The target was a heme NO-binding domain-containing protein from Gammaproteobacteria.

Target sequence: MKGHIFNLLEKFIIEVSDEMVYEEILDSCNFITQEPFVRPGTYPDEDLNELVEKTVERLGLTPKDAHFAFGKWVFPHLVKIAPPEALNHDNPKDLLLALDHIHTVELKKVIPDAQPPRFYCTDTGPDSLDMIYSSARGMFDLVDGVLASVEEYYSTKIEYIKEFDHSGDFTTCTYKLTFATH

Starting minibinder sequence: SREFERASRELLAIANELLALIDAHIDSLSDEAEQANRILRRFRADPGSRRDFRRARIFLEAMGPEVRRELEAR

Here is the predicted structure of the unmutated complex.
């Protein structure tokens, strides 16, 4: 896991609570890493899981609610680091189609392991999209949060159902999206 | 140990120099400068902590020049 993700999570925790609460959470963690999480570094996924676990415990959240809240919060922050021309879209469907390409490239920069998450879209009509996500990390509640943020960013209702497939090496979720025109 | 106490005082001097630059820009810190502020202030609050000393030293080695350049460019 890249240090940038830890720094984003740190910023999120401070914003929903304060620096004192964040430092208490940090002190309660039993990290493998014995050094600070810095943006260019790469760290064990176990350390991210430990930070999330202690965060939800301290804040009285469920893991589901915490992942959703972080996903919804993080989207505008990820927009800041994306190439400007990649985000020049008038609607959420075109953004998500463009993110198929960007997610593959930018995610490899953040997660340099041999098995990157698989993300792709299938255009299913003028107001619909199938978004397929397959990951060993299983962070589907985070994706739900990101979709809520995209919905707000474009002021466009995004309705969807999720279809899980556990038959492969990784869990796959197909998000069958419908975009409401207002 | 006296060796640690000397090393801690030397690191604290370096930390305070960067914290002064941070304080001058406190209303417009980057994420990296905010992280520097938290790590270095914690070390300053307890210079006897070996954990906080190690974290401050490693952070300054990894990120110190970048944070300084960013703040000085303003």
């Amino acid at each position: 896991m890249k240090g940038h993700i830890f720094n984003l999570l740190e910023k999120f925790i401070i914003e929903v609570s304060d620096e004192m609460v964040y430092e208490e959470i940090l002190d309660s963690c039993n990290f493998i890493t014995q050094e600070p999480f810095v943006r260019p570094g790469t760290y064990p996924d176990e350390d991210l899981n430990e930070l999330v676990e202690k965060t939800v415990e301290r804040l009285g959240l469920t893991p589901k609610d915490a992942h959703f809240a972080f996903g919804k919060w993080v989207f505008p922050h990820l927009v800041k680091i994306a190439p400007p021309e990649a985000l020049n879209h008038d609607n959420p469907k075109d953004l998500l189609l463009a993110l198929d390409h960007i997610h593959t490239v930018e995610l490899k920069k953040v997660i340099p392991d041999a098995q990157p998450p698989r993300f792709y879209c299938t255009d299913t009509g003028p107001d619909s999209l199938d978004m397929i996500y397959s990951s060993a990390r299983g962070m589907f509640d985070l994706v739900d949060g990101v979709l809520a943020s995209v919905e707000e960013y474009y002021s466009t209702k995004i309705e969807y159902i999720k279809e899980f497939d556990h038959s492969g090496d990784f869990t796959t979720c197909t998000y069958k999206l419908t975009f409401a025109t207002h | 140990s006296r060796e640690f106490e000397r090393a801690s005082r030397e690191l604290l001097a370096i930390a305070n120099e960067l914290l002064a630059l941070i304080d001058a820009h406190i209303d417009s810190l980057s994420d990296e400068a905010e992280q520097a502020n938290r790590i270095l202030r914690r070390f300053r609050a307890d210079p006897g902590s070996r954990r906080d000393f190690r974290r401050a030293r490693i952070f300054l080695e990894a990120m110190g020049p970048e944070v300084r350049r960013e703040l000085e460019a303003r």

All structures and binding effects described here were computed, not measured.

## Mutant 1

The changes p.Arg41Asn + p.Arg51Tyr + p.Met63Asn replaced binder residues that had, respectively, formed a salt bridge with target Glu19, formed one with Asp27, and rested against Val38 and Pro40. The set amounted to a large predicted downgrade to binding from the starting design, the first incumbent. No reliable complex emerged, perhaps because charge pairing and nonpolar contact were surrendered together.

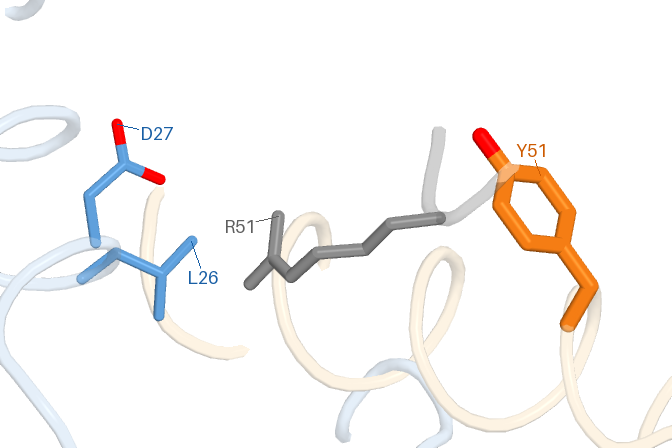
The p.Arg51Tyr change, overlaid on the earlier pose near Leu26 and Asp27, with the old side chain gray, the new one orange and target residues blue. The close-ups each come from a single predicted structure, whose polar contacts are dashed; the text counts only contacts that most of the models share.

## Mutant 2

In p.His25Asn + p.Ser28Asn + p.Arg74Gln, all the original residues lay in binder loops without lasting target contact. With these changes, the target was expected to find the binder an essentially unchanged partner. The new side chains also stayed clear of the interface, and the incumbent stood.

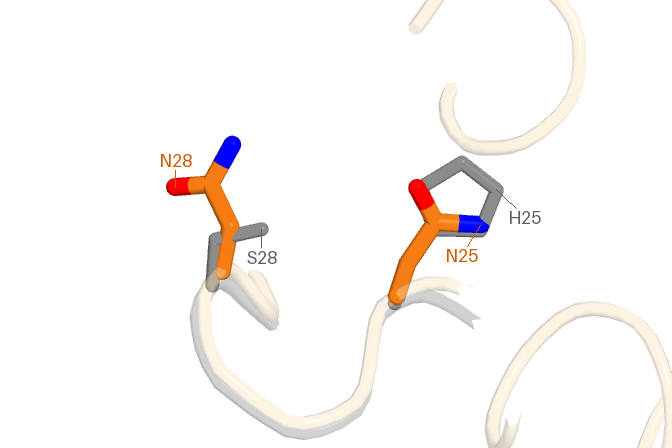
The p.His25Asn + p.Ser28Asn changes, with no target residue near enough to draw.

## Mutant 3

The set p.Glu32Asp + p.Glu61Gln + p.Arg74Gln shortened the helix 2 acid that paired with target Arg39 and neutralized two residues outside the interface. Predicted affinity fell sharply, and the mutant was discarded. Its placement was too uncertain to reveal a cause, although p.Arg74Gln had been tolerated in mutant 2.

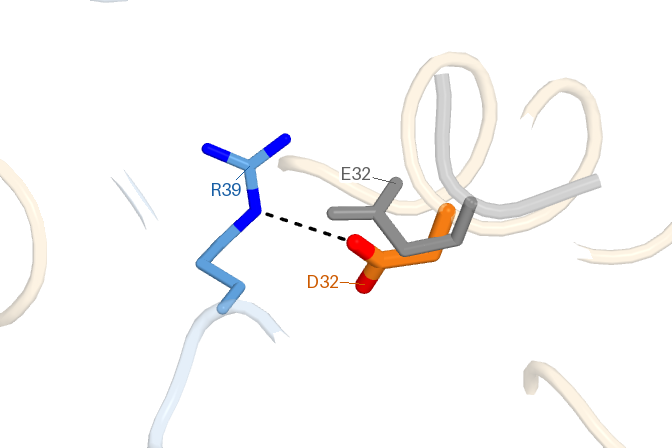
The p.Glu32Asp change beside target Arg39.

## Mutant 4

Before p.Arg38Tyr + p.Arg55Val + p.Ile58Arg, binder Arg38 lay against target Glu10, Ile14 and Glu19, forming a salt bridge with Glu10. On helix 3, Arg55 touched target Pro36, and Ile58 touched Glu35 and Pro36. In the computational screen, the combination was predicted to weaken binding greatly. No dependable pose remained. Tyrosine could not supply arginine's charge, and a charge at position 58 may have suited the proline ring poorly.

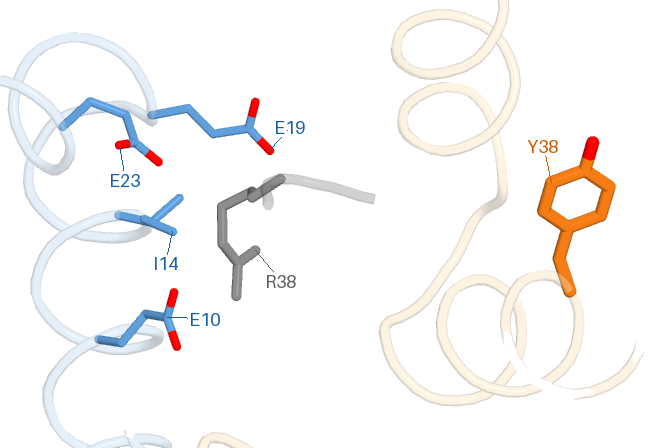
The p.Arg38Tyr change, overlaid on the earlier pose near target Glu10, Ile14, Glu19 and Glu23.

## Mutant 5

The changes p.Glu32Asp + p.Glu34Gln + p.Arg51Lys kept the charges of the binder residues paired with target Arg39 and Asp27, while neutralizing Glu34, which had no steady partner. Against the target, this mutant was predicted to outperform the incumbent, and it took its place.

Asp32 and Lys51 preserved their predecessors' salt bridges, Gln34 stayed unengaged, and binder Glu66 gained a bridge to target Arg39. That added pairing may have helped, though no single change could be credited. Evidently p.Glu32Asp had not been enough by itself to explain mutant 3.

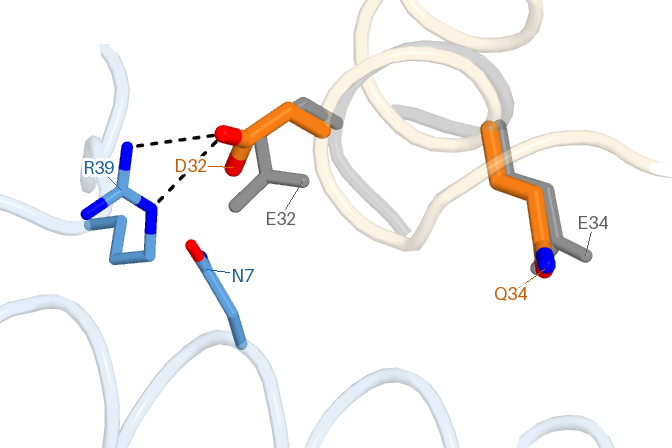
The p.Glu32Asp + p.Glu34Gln changes near target Asn7 and Arg39.

## Mutant 6

With p.Asp32Glu + p.Arg38Ser + p.Arg55Gln, the binder restored its original partner for target Arg39 and gave up the arginines against Glu10, Ile14 and Glu19 and against Pro36. The result was a steep downgrade in predicted binding, with no trustworthy docking. Glu32 had served in the starting design, so the lost arginines were likelier causes; serine in particular lacked both charge and reach.

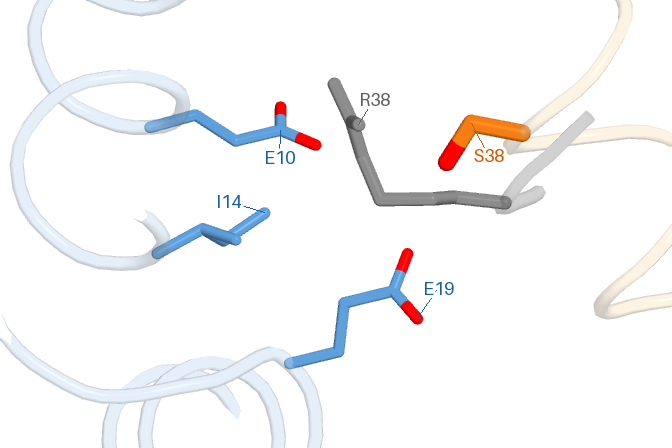
The p.Arg38Ser change facing target Glu10, Ile14 and Glu19.

## Mutant 7

The pair p.Leu11Val + p.Arg74Leu altered helix 1 and the binder's last residue, neither site in steady contact with the target. With both engineered in, the binder was predicted to be a tighter partner and became the incumbent. Neither new side chain engaged the target, so their contacts did not explain the gain.

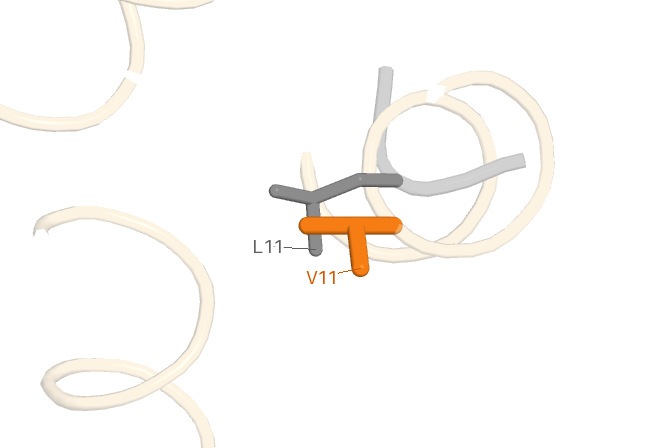
The p.Leu11Val change, with no target residue within drawing range.

## Mutant 8

The changes p.Asp32Glu + p.Arg42Leu + p.Glu66Gln affected the binder acids paired with target Arg39 and the arginine bridging to Glu23 and Asp27. Predicted affinity dropped far below the incumbent's, and the model found no convincing complex. Leucine offered the target's acids no countercharge, and glutamine probably loosened the hold on Arg39.

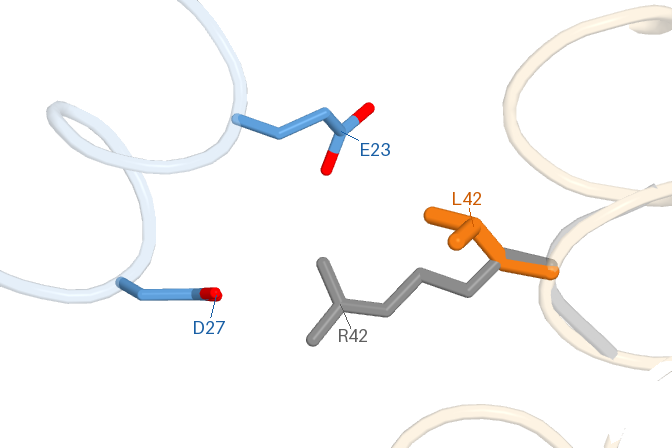
The p.Arg42Leu change, overlaid on the earlier pose near target Glu23 and Asp27.

## Mutant 9

In p.Ile26Pro + p.Asp52Asn, a loop residue and a helix 3 residue were replaced, both lacking persistent target contacts. The screen predicted roughly unchanged binding, and the pair was set aside. Neither newcomer engaged the target, and the loop apparently accommodated proline.

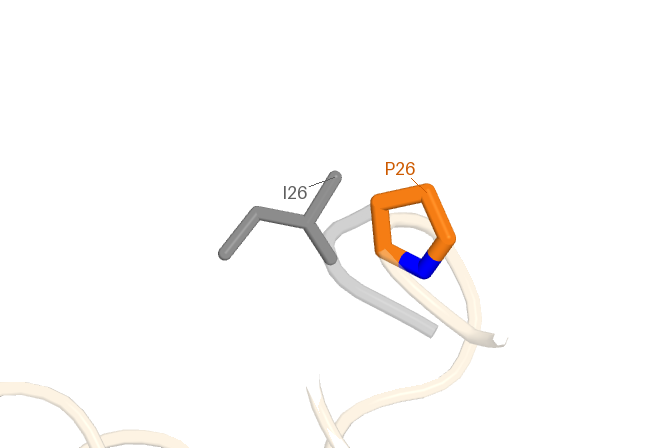
The p.Ile26Pro change, too far from the target for any of its residues to appear.

## Mutant 10

Before p.Asp31Glu + p.Arg38Leu + p.Phe59Tyr, binder Asp31 paired with target Lys11, Arg38 bridged to Glu10 and Glu19 while touching Ile14, and Phe59 covered Pro36 and Val38. The mutant was predicted to perform far worse than the incumbent.

Glu31 traded the Lys11 salt bridge for a hydrogen bond to target His4. Leu38 lay against Glu10, Glu19 and Tyr22 without charge pairing, while Tyr59 kept the phenylalanine's contacts. Packing alone apparently could not replace the lost salt bridges.

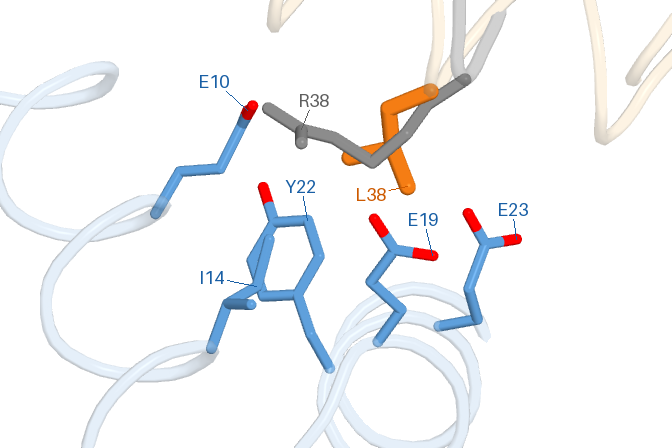
The p.Arg38Leu change among target Glu10, Ile14, Glu19, Tyr22 and Glu23.

## Mutant 11

The set p.Asp32Asn + p.Arg54Gln + p.Phe59Asp replaced a binder acid paired with target Arg39, an arginine hydrogen-bonded to the Gln34 backbone, and the ring on Pro36 and Val38. It proved a severe downgrade to modelled binding, leaving no credible pose. Burying a carboxylate against nonpolar residues would have been costly, and the polar contacts probably suffered too.

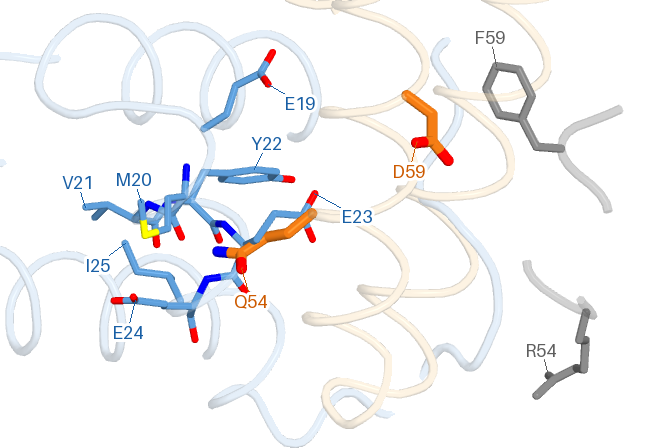
The p.Arg54Gln + p.Phe59Asp changes, overlaid on the earlier pose with target residues Glu19 through Ile25.

## Mutant 12

The changes p.Asp31Tyr + p.Arg38Asn + p.Arg42Asn neutralized the helix 2 residues paired with target Lys11, with Glu10 and Glu19, and with Glu23 and Asp27. The target was expected to find this binder a much looser partner. Its position could not be established, plausibly because the helix had lost much of its charge complementarity.

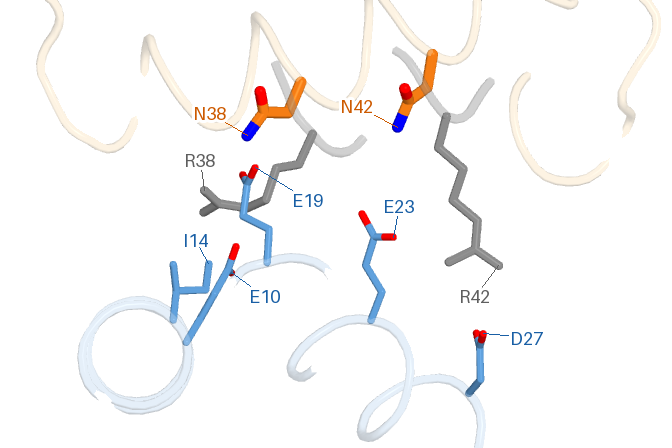
The p.Arg38Asn + p.Arg42Asn changes opposite target Glu10, Ile14, Glu19, Glu23 and Asp27.

## Mutant 13

In p.Asp31Asn + p.Arg55Leu + p.Glu66Gln, amides replaced the binder acids paired with target Lys11 and Arg39, and leucine replaced an arginine that only grazed Pro36. Predicted affinity declined steeply.

Leu55 settled against target Glu35 and Pro36, but Asn31 and Gln66 merely brushed their former partners, and binder Asp32 lost its packing against Arg39. Side chains of similar shape seemed poor substitutes for charged ones, despite the added nonpolar contact.

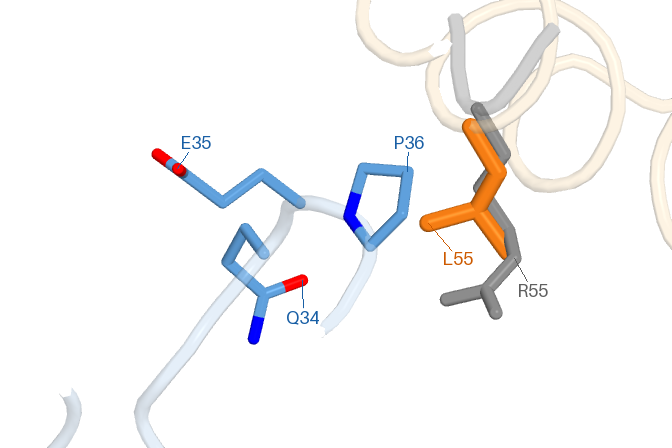
The p.Arg55Leu change beside target Gln34, Glu35 and Pro36.

## Mutant 14

Before p.Arg42Ser + p.Ile58Met + p.Glu66Arg, the binder residues had respectively bridged to target Glu23 and Asp27, rested on Glu35 and Pro36, and paired with Arg39. The screen predicted much weaker binding and gave no secure pose. Arg66 probably repelled target Arg39, while Ser42 abandoned the acids; methionine's part could not be separated.

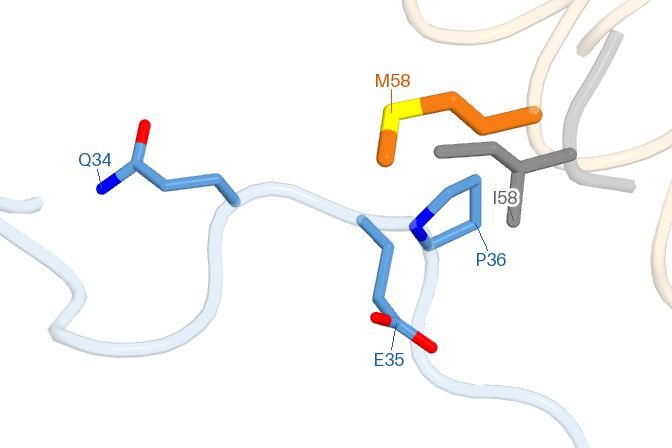
The p.Ile58Met change near target Gln34, Glu35 and Pro36.

## Mutant 15

The set p.Ile58Leu + p.Phe59Val + p.Glu66Lys reshaped the binder's cover over target Glu35, Pro36 and Val38 and reversed a charge facing Arg39. This mutant was predicted to fall far short of the incumbent, with no well-defined complex. Like charges were again opposed, and valine may have been too small to fill the ring's place.

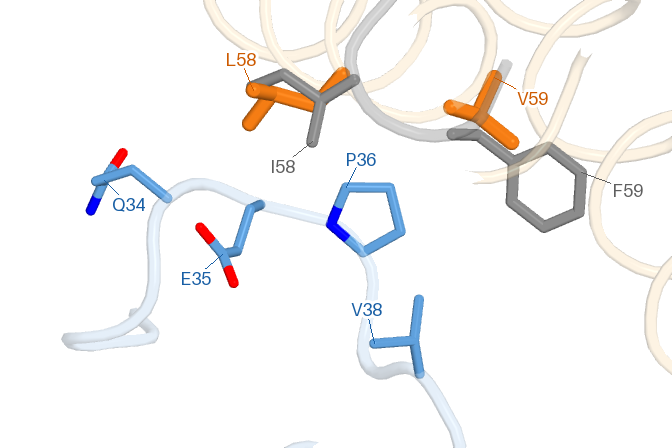
The p.Ile58Leu + p.Phe59Val changes by target Gln34, Glu35, Pro36 and Val38.

## Mutant 16

The changes p.Asp31Glu + p.Arg38Thr + p.Glu66Arg altered the binder's partners for target Lys11, for Glu10, Ile14 and Glu19, and for Arg39. Together they were a major downgrade to predicted binding, and the docking became uncertain. Short, neutral threonine probably left the glutamates unpaired, compounding repulsion at position 66.

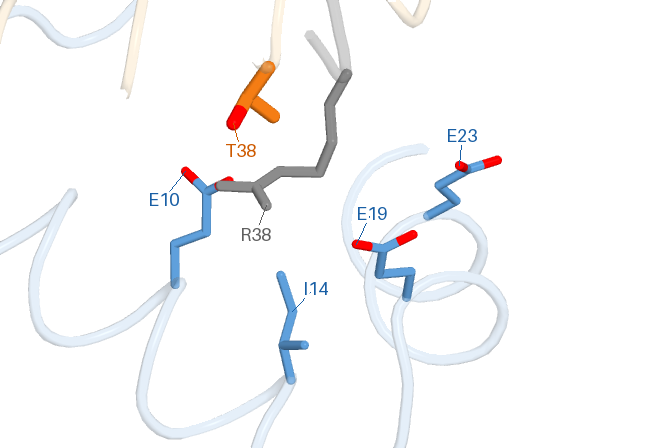
The p.Arg38Thr change facing target Glu10, Ile14, Glu19 and Glu23.

## Mutant 17

The set p.Ile26Pro + p.Arg50Pro + p.Asp52Asn joined the pair from mutant 9 to a change near the start of helix 3; none of the old residues steadily touched the target. So engineered, the binder was predicted to be a tighter partner, and it displaced the incumbent.

The new residues stayed off the interface, but other contacts shifted. Binder Arg54 gained a backbone hydrogen bond and a salt bridge to target Glu35, and Arg55 gained a bridge to Asp27, while Arg42 released Asp27 and Ile58 left Glu35. Because the other two changes had been neutral together, p.Arg50Pro appeared decisive in this background. Proline often suits a helix's first turn and may have steadied helix 3.

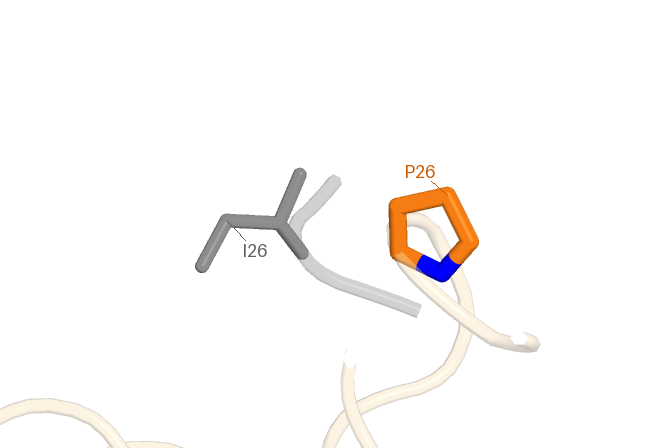
The p.Ile26Pro change, with no target residue close enough to show.

## The resulting design

Mutant 17 was the best design overall, with a confidently modelled interface and predicted binding far better than at the start. It carried p.Leu11Val + p.Ile26Pro + p.Glu32Asp + p.Glu34Gln + p.Arg50Pro + p.Arg51Lys + p.Asp52Asn + p.Arg74Leu.

Final sequence: SREFERASREVLAIANELLALIDAHPDSLSDDAQQANRILRRFRADPGSPKNFRRARIFLEAMGPEVRRELEAL

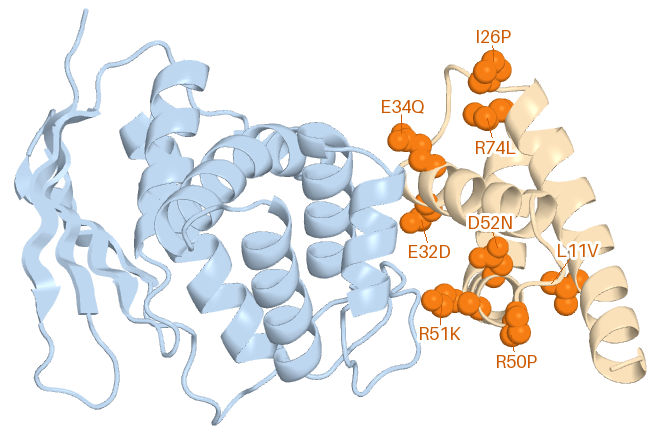
The final complex, with the target pale blue, the binder pale orange and side chains differing from the start as orange spheres.

## What the predictions favored

The predictions favored long, positive side chains opposite the target's acids. Binder Arg38 paired with Glu10 and lay against Ile14 and Glu19, Arg42 paired with Glu19 and Glu23, and Lys51 with Asp27. Arg54 engaged Glu35, while Arg55 reached Glu23, Asp27 and Glu35. The target's basic residues called for acids: Asp31 opposite Lys11, and Asp32 and Glu66 opposite Arg39.

The target's loop from Pro36 to Pro40 took mostly nonpolar cover. Binder Ile39 and Ile58 rested on Pro36, while Phe59, Ala62 and Met63 lay on Val38, with Met63 extending to Pro40. Binder Gln35 added a hydrogen bond to the backbone of Phe37.

Removing the charge at binder positions 31, 38, 42 or 66, reversing it at 66, or putting polar or smaller residues in the nonpolar patch always accompanied large predicted losses. These changes came in combinations, so their individual costs remained unknown. The predicted gains came from mutants that kept the interface charges and adjusted residues outside the contact surface.